# Editing a minibinder against a sigma-70 region 4 domain

The starting design is an 84-residue helical minibinder that rests mainly through its second and third helices on the target, an RNA polymerase sigma-70 region 4 domain-containing protein.

Target sequence: MMKELSRTQWENLIDEWILNQRDRALLKRRLLDGIIFEDLAEEFNLSVRQTKRIVAQCTEKLIRHL

Starting binder sequence: QEEEEAVEELEKAVEEAIKVAEQNPEDAETVLLKVIMLLKQIAETAPGAVARVARELLEFLKRLLMSYLRKIMEEDDEEEEEEQ

Structure prediction before any mutation:
């Protein structure tokens, strides 16, 4: 039986493989709340470029373990 | 027969997810990651051929997602170069 991951299950997955606290929070906002990169950058006081790099690096870490 | 129908539905769902990602490149990484997780669950729980197809699609989507991640970063760089 197929079942979509709950918010908690996604958060646990992120916490398992993403060790940096800021990166965890940022990825959770992106993945779970659908926040666009420009708004994430403002929220976390980063450039849009660095925000995209963090999301890309963290997403890569997640898929390596899937 | 039921297994073949499940495989066809799975392939169709993945095709639709790819179309969504192509139509929404700024959100493609999120769309593809979520589908990858569903495929992983199917690969772990489904019978025979469905599990094998799910694993194959999972590996394909991982490679596609890596392409989208690189494209996101390269588009930022490309905008700077195009603005020369």
């Amino acid at each position: 039986m197929m079942k979509e991951l709950s918010r908690t299950q996604w958060e646990n997955l992120i916490d398992e493989w993403i060790l940096n606290q800021r990166d965890r929070a940022l990825l959770k906002r992106r993945l779970l709340d659908g926040i666009i990169f420009e708004d994430l950058a403002e929220e976390f006081n980063l450039s849009v470029r660095q925000t995209k790099r963090i999301v890309a690096q963290c997403t890569e870490k997640l898929i390596r373990h899937l | 027969q039921e297994e073949e129908e499940a495989v066809e539905e799975l392939e169709k769902a993945v095709e639709e997810a790819i179309k969504v990602a192509e139509q929404n490149p700024e959100d493609a990484e999120t769309v593809l990651l979520k589908v990858i997780m569903l495929l992983k669950q199917i690969a772990e729980t489904a019978p025979g051929a469905v599990a094998r197809v799910a694993r194959e699609l999972l590996e394909f989507l991982k490679r596609l997602l890596m392409s989208y991640l690189r494209k996101i970063m390269e588009e930022d760089d490309e905008e700077e170069e195009e603005e020369q």

On binder helix 2, L33, K34 and M37 cover a hydrophobic patch around target W10 and L31, while D27 and E29 form salt bridges with target R30. Binder helix 3 follows the target from R49 to I63, and its K62 hydrogen-bonds to the backbone of the last target residue, L66. All structures and outcomes here come from computation, not from experiment.

Each design edits the working design, the best so far, and its edits are kept only if it improves on it.

## 1. T45->F/D76->E

With T45->F/D76->E, the modelled likelihood of binding is about the same. Binder F45 reaches target M2, and the longer acid at 76 pairs with target K52 as well as R49, while binder E29 leaves target V55. The added contacts bring no net benefit, so the starting sequence remains the working design.

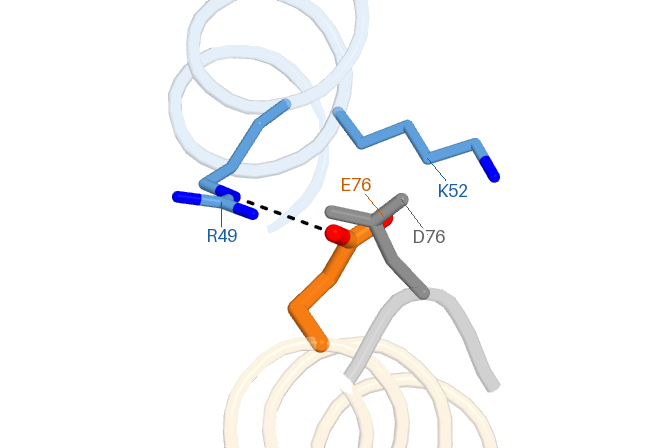
D76->E beside target R49 and K52, with the old side chain gray, the new one orange and target residues blue. In every panel, a dashed line is a polar contact in that particular model; some don't hold up in repeat predictions, and the text doesn't count them.

## 2. M37->Q/K40->E/Q41->R/D77->T

The model finds M37->Q/K40->E/Q41->R/D77->T less likely to bind. Polar Q37 keeps methionine's contacts with target L5 and W10 but not L13 or L66. Binder E40 still touches target L66, whereas binder I36 and K62 let go of it. A looser hold on the target's end may be responsible, though no edit is isolated.

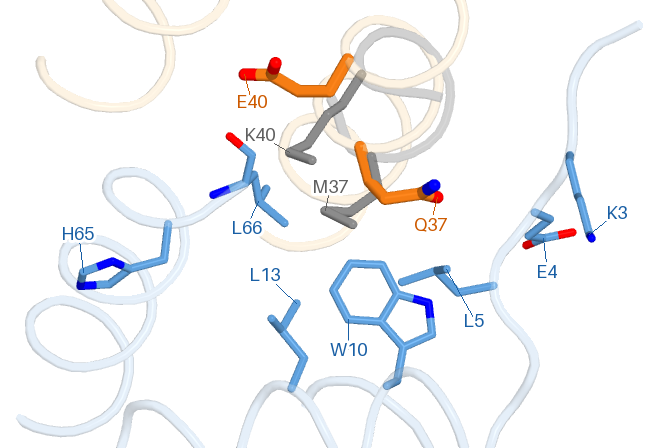
M37->Q and K40->E among target L5, W10, L13 and L66.

## 3. L33->F/I36->H/I72->A/E80->P

Combining L33->F/I36->H/I72->A/E80->P makes predicted binding far less likely. The binder cannot be placed reliably, so its new contacts are unknown. Previously, L33 lay against target W10 and L31, I36 against target L66, I72 against target K52, and E80 paired with target R49. Altering size and polarity at such dispersed sites may disrupt the whole fit.

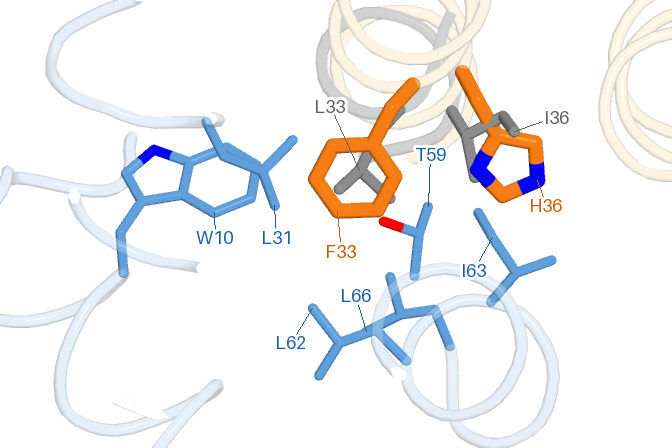
L33->F and I36->H with target W10, L31, I63 and L66.

## 4. K34->R/L65->F

The pair K34->R/L65->F is much less likely to bind, by the model. Binder F65 retains contact with target T59 and I63. Binder R34, however, only grazes target W10 and loses lysine's packing and backbone hydrogen bond at target L31. Salt bridges from binder D27 and D76 also break. Lysine's shape may matter beyond its charge, although the bulkier F65 could contribute.

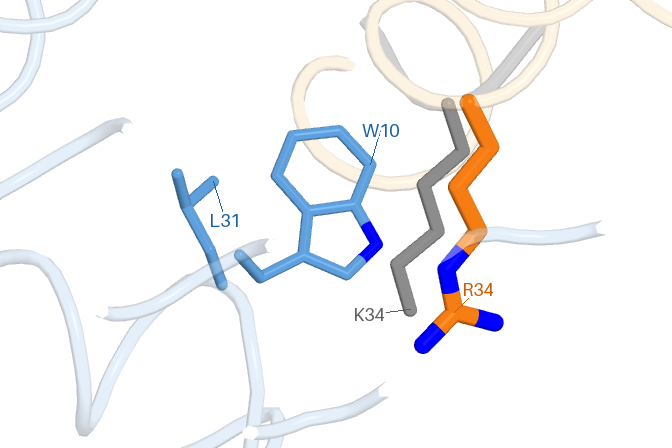
K34->R next to target W10 and L31.

## 5. A13->L/E26->D/M37->A/E78->D

With A13->L/E26->D/M37->A/E78->D, the model rates binding more likely, and this becomes the working design. Binder D26 preserves a backbone hydrogen bond with target R30, and A37 touches target L5 and W10 without reaching L13 or L66. Binder positions 13 and 78 make no lasting contact.

Along helix 3, binder I72 gains target A56 and binder M73 gains target Q57, while the salt bridges to target R49 disappear. A small residue at 37 may let the helices settle differently, but the credit cannot be divided among the edits.

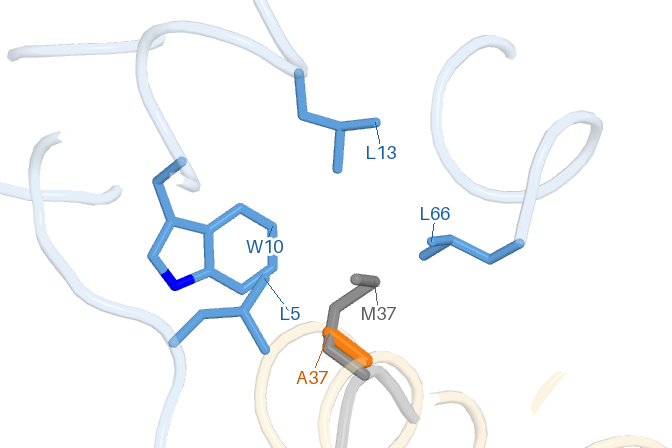
M37->A among target L5, W10, L13 and L66.

## 6. I42->V

Shortening a side chain through I42->V leaves the predicted chance of binding essentially unchanged. Valine meets target M2 just as isoleucine does, suggesting that the extra carbon is dispensable.

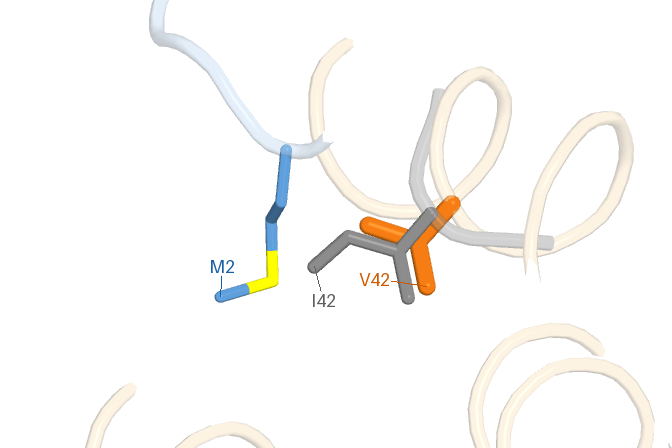
I42->V beside target M2.

## 7. Q41->D/K62->R

Binding becomes less likely in the model after Q41->D/K62->R. Binder position 41 gives up only glancing contacts with target K3 and L5. Binder R62 stays against target I63 but lacks the hydrogen bond to the target L66 backbone. That loss is a plausible cause, since arginine presents its hydrogen-bond donors in a different geometry.

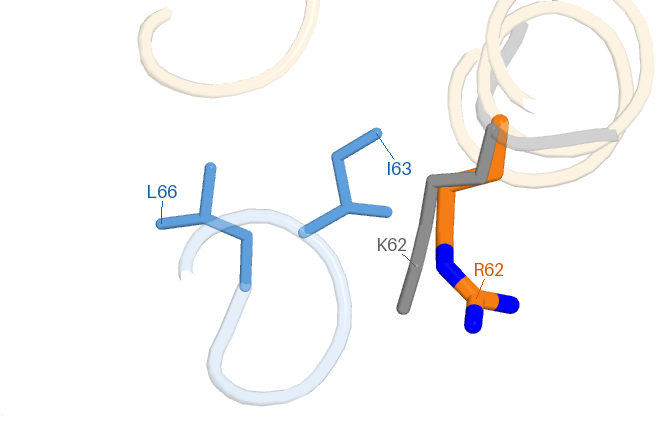
K62->R with target I63 and L66.

## 8. E29->A

On its own, E29->A lowers the computed likelihood of binding. Glutamate offers a charge to target R30 and a short carbon stem to target V55, and alanine reaches neither. These contacts appear useful in the current pose.

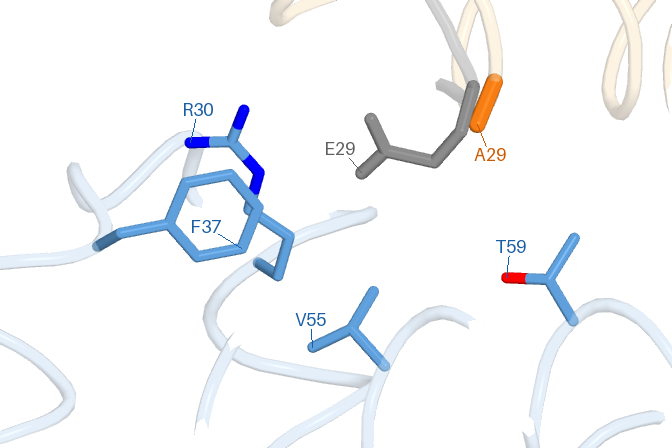
E29->A near target R30, F37, V55 and T59.

## 9. E29->W/M73->E

According to the model, E29->W/M73->E is far less likely to bind. Binder W29 spreads across target L27, R30, L31 and V55 but cannot form the salt bridge. Binder E73 loses target Q57, and binder I72 loses target A56. Broader packing may fail to offset a missing charge pair and an acid placed against nonpolar target A56.

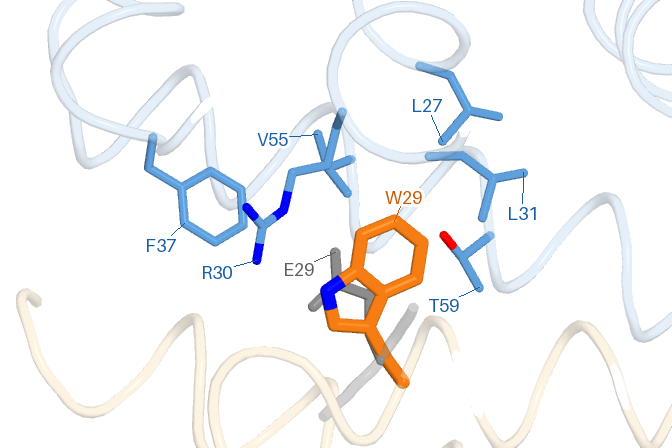
E29->W among target L27, R30, L31 and V55.

## 10. K40->H/D76->T

The edits K40->H/D76->T raise the modelled likelihood of binding and enter the working design. Binder H40 touches target L66, as lysine did. Where D76 only brushed target R49, T76 lies against target R49 and K52 and hydrogen-bonds with target R53. Threonine's methyl and hydroxyl plausibly suit these long side chains with polar tips. Binder I36 and K62 also gain contacts with target I63, so either edit may contribute.

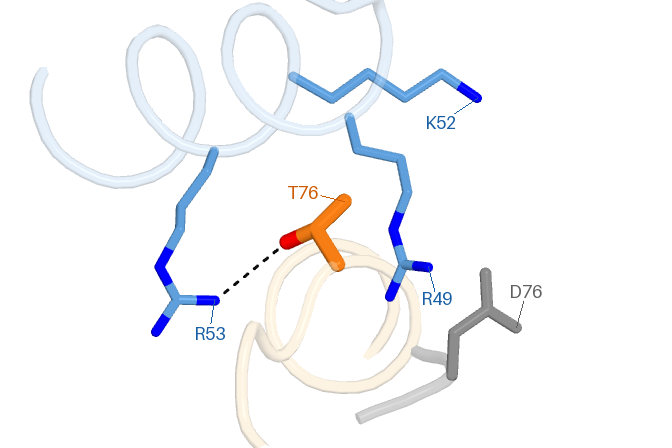
D76->T with target R49, R53 and K52, the old binder overlaid on the new pose.

## 11. A6->Y/K62->W

A design carrying A6->Y/K62->W is predicted to be less likely to bind. Binder Y6 makes fuller contact with target M2, but W62, while still touching target I63, loses the hydrogen bonds to the target I63 and L66 backbones. As in design 7, lysine's flexible reach seems hard to replace.

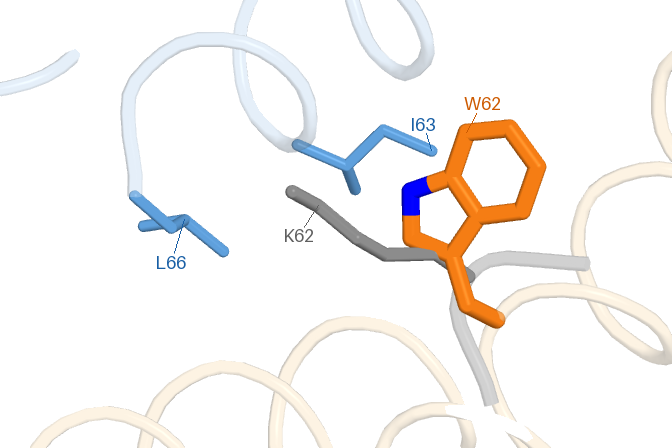
K62->W beside target I63 and L66.

## 12. A6->N/L69->M

For A6->N/L69->M, the computed chance of binding falls. Binder position 6 still only skims target M2. Binder M69 keeps target A56 and T59 but loses E60, and the nearby binder I72 and M73 also shed contacts. Branched leucine may seat helix 3 better than flexible methionine.

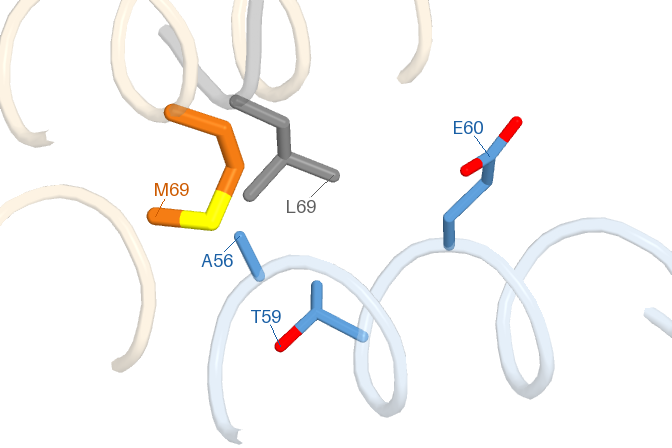
L69->M facing target A56, T59 and E60.

## 13. T76->S/D77->G

By the model, T76->S/D77->G is about as likely to bind as the working design. Binder S76 retains target R49 but not K52 or R53, and G77 drops a backbone hydrogen bond with target R49. The contacts do not explain this tolerance, which cautions against crediting design 10 to threonine's hydrogen bonds.

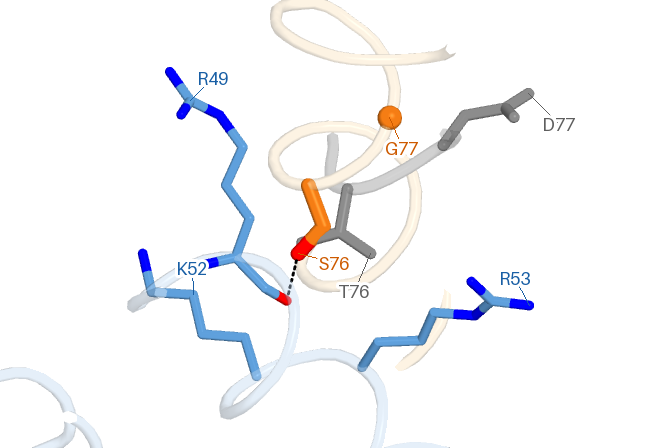
T76->S and D77->G near target R49, K52 and R53.

## 14. L38->T

The edit L38->T makes little difference to predicted binding. Both side chains lie loosely against the target's N-terminal loop. Binder Q41 gains target L5 while binder I42 loses target M2, suggesting an edge where contacts are readily traded.

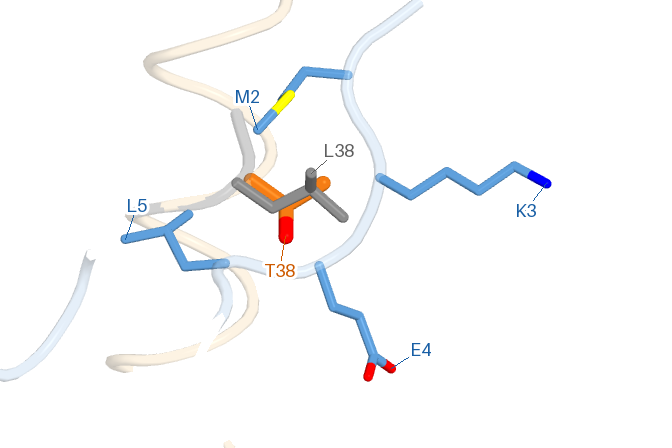
L38->T alongside target M2, K3, E4 and L5.

## 15. L10->A/L38->W/I42->S/M73->F

Together, L10->A/L38->W/I42->S/M73->F leave binding about equally likely in the model. The smaller binder residues at 10 and 42 release target M2, while W38 meets target K3 and E4, and binder E9 forms a salt bridge with target K3. Binder F73 reproduces methionine's contacts. Gains and losses may cancel, or each may matter little.

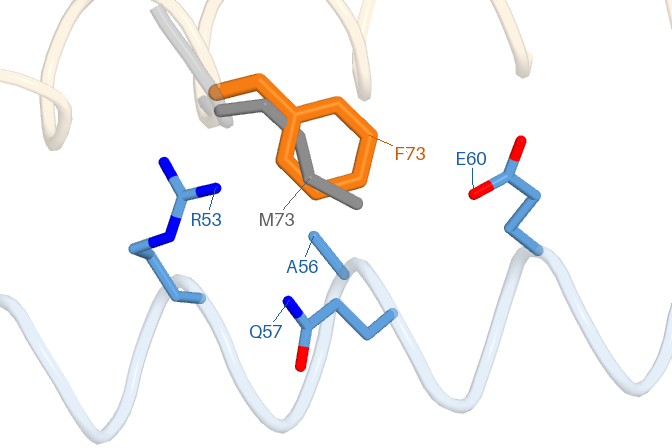
M73->F with target R53, A56, Q57 and E60.

## 16. I72->T

The single edit I72->T makes binding more likely, by the model, and joins the working design. Like isoleucine, threonine touches target K52 and A56. Binder M73 and T76 now rest against target R53, so the smaller, more polar side chain may let this end of helix 3 settle more favorably. The gain comes even though binder E29 parts from target R30 and V55.

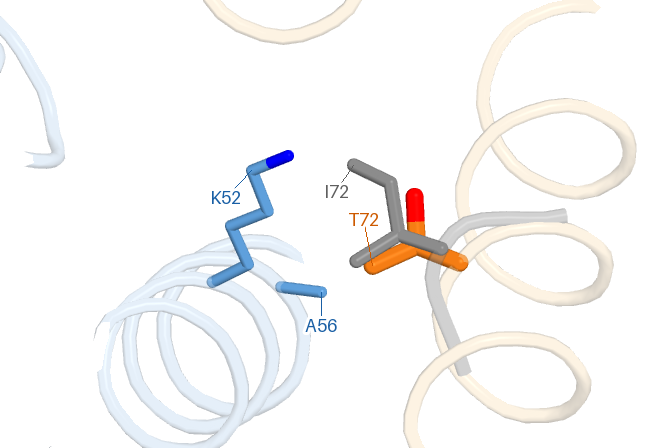
I72->T beside target K52 and A56.

## 17. L58->F

With L58->F, the model judges binding less likely. The ring makes fuller contact with target L66, but binder I36 loses its packing there, binder R55 its hydrogen bond to that residue's backbone, and binder K62 its bond to the target I63 backbone. The added bulk appears to displace more useful interactions.

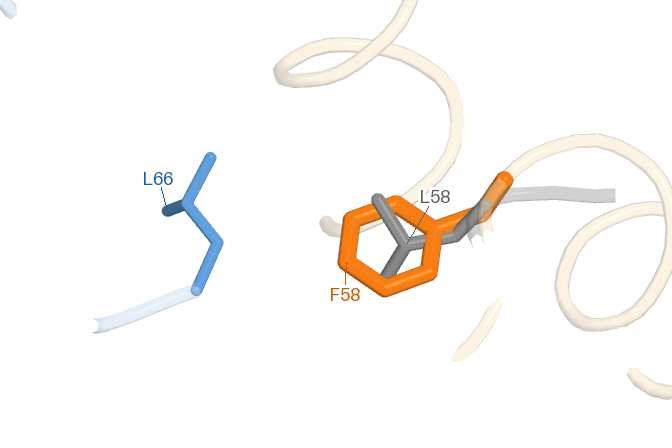
L58->F next to target L66.

## 18. H40->N

After H40->N, the predicted likelihood of binding holds roughly steady, and histidine stays. Asparagine also touches target L66. Binder R55 loses its hydrogen bond there, suggesting that this bond alone does not explain design 17.

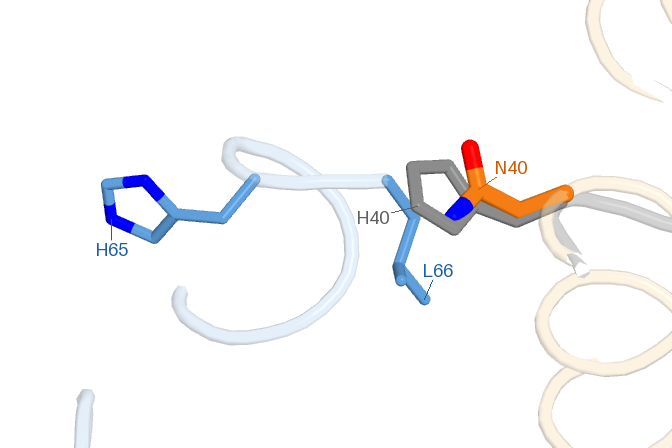
H40->N near target H65 and L66.

## 19. D26->E/L33->F/I36->R/L58->F

The combination D26->E/L33->F/I36->R/L58->F sharply reduces the modelled chance of binding. Binder E26 moves from target R30 to F37 and K52, close to the like charge of target E38. Binder F33 reaches target I63 and L66, which R36 now scarcely contacts. Extra bulk and a charge in this hydrophobic region may shift helix 2, and L58->F is already unfavorable alone.

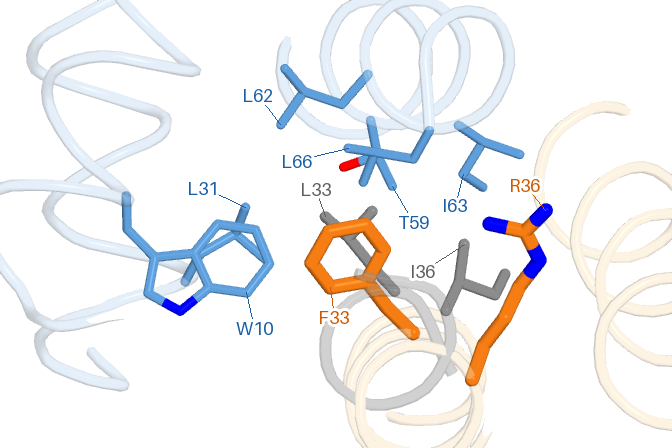
L33->F and I36->R among target W10, L31, I63 and L66.

## The final design and what the target favors

Design 16 is the best overall and is predicted to be far more likely to bind than the start. It carries A13->L/E26->D/M37->A/K40->H/I72->T/D76->T/E78->D.

Final binder sequence: QEEEEAVEELEKLVEEAIKVAEQNPDDAETVLLKVIALLHQIAETAPGAVARVARELLEFLKRLLMSYLRKTMEETDDEEEEEQ

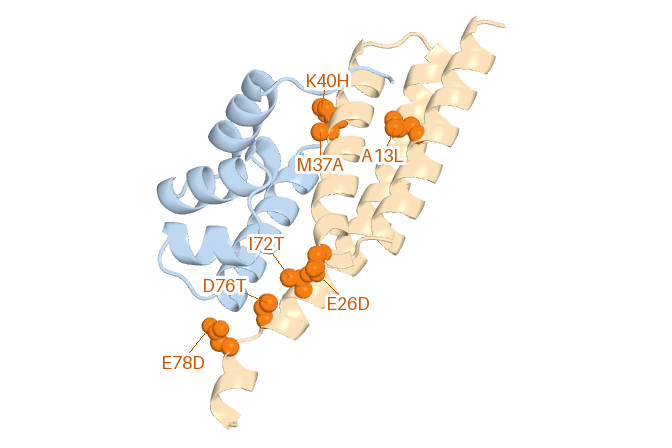
The final complex, with the target pale blue, the binder pale orange and side chains that differ from the start as orange spheres.

The predictions favor an aliphatic center: binder L33 and I36 on the target surface running from W10 and L31 to L66, and binder L65, M66 and L69 along the target's last helix. They also favor lysines at binder 34 and 62, which hydrogen-bond to the target backbone, and acidic residues near target R30. Most of these preferences are inferred from combined edits or from contacts alone.

Small, uncharged side chains suit binder 37, 72 and 76, with the clearest evidence for threonine at 72. Binder 40 accepts histidine or asparagine, and binder 38 and 42, facing the target's N-terminal loop, tolerate variety. The predictions argue against extra bulk at binder 33 or 58, polar or charged residues at 36, and trading the lysines' hydrogen bonds for larger side chains.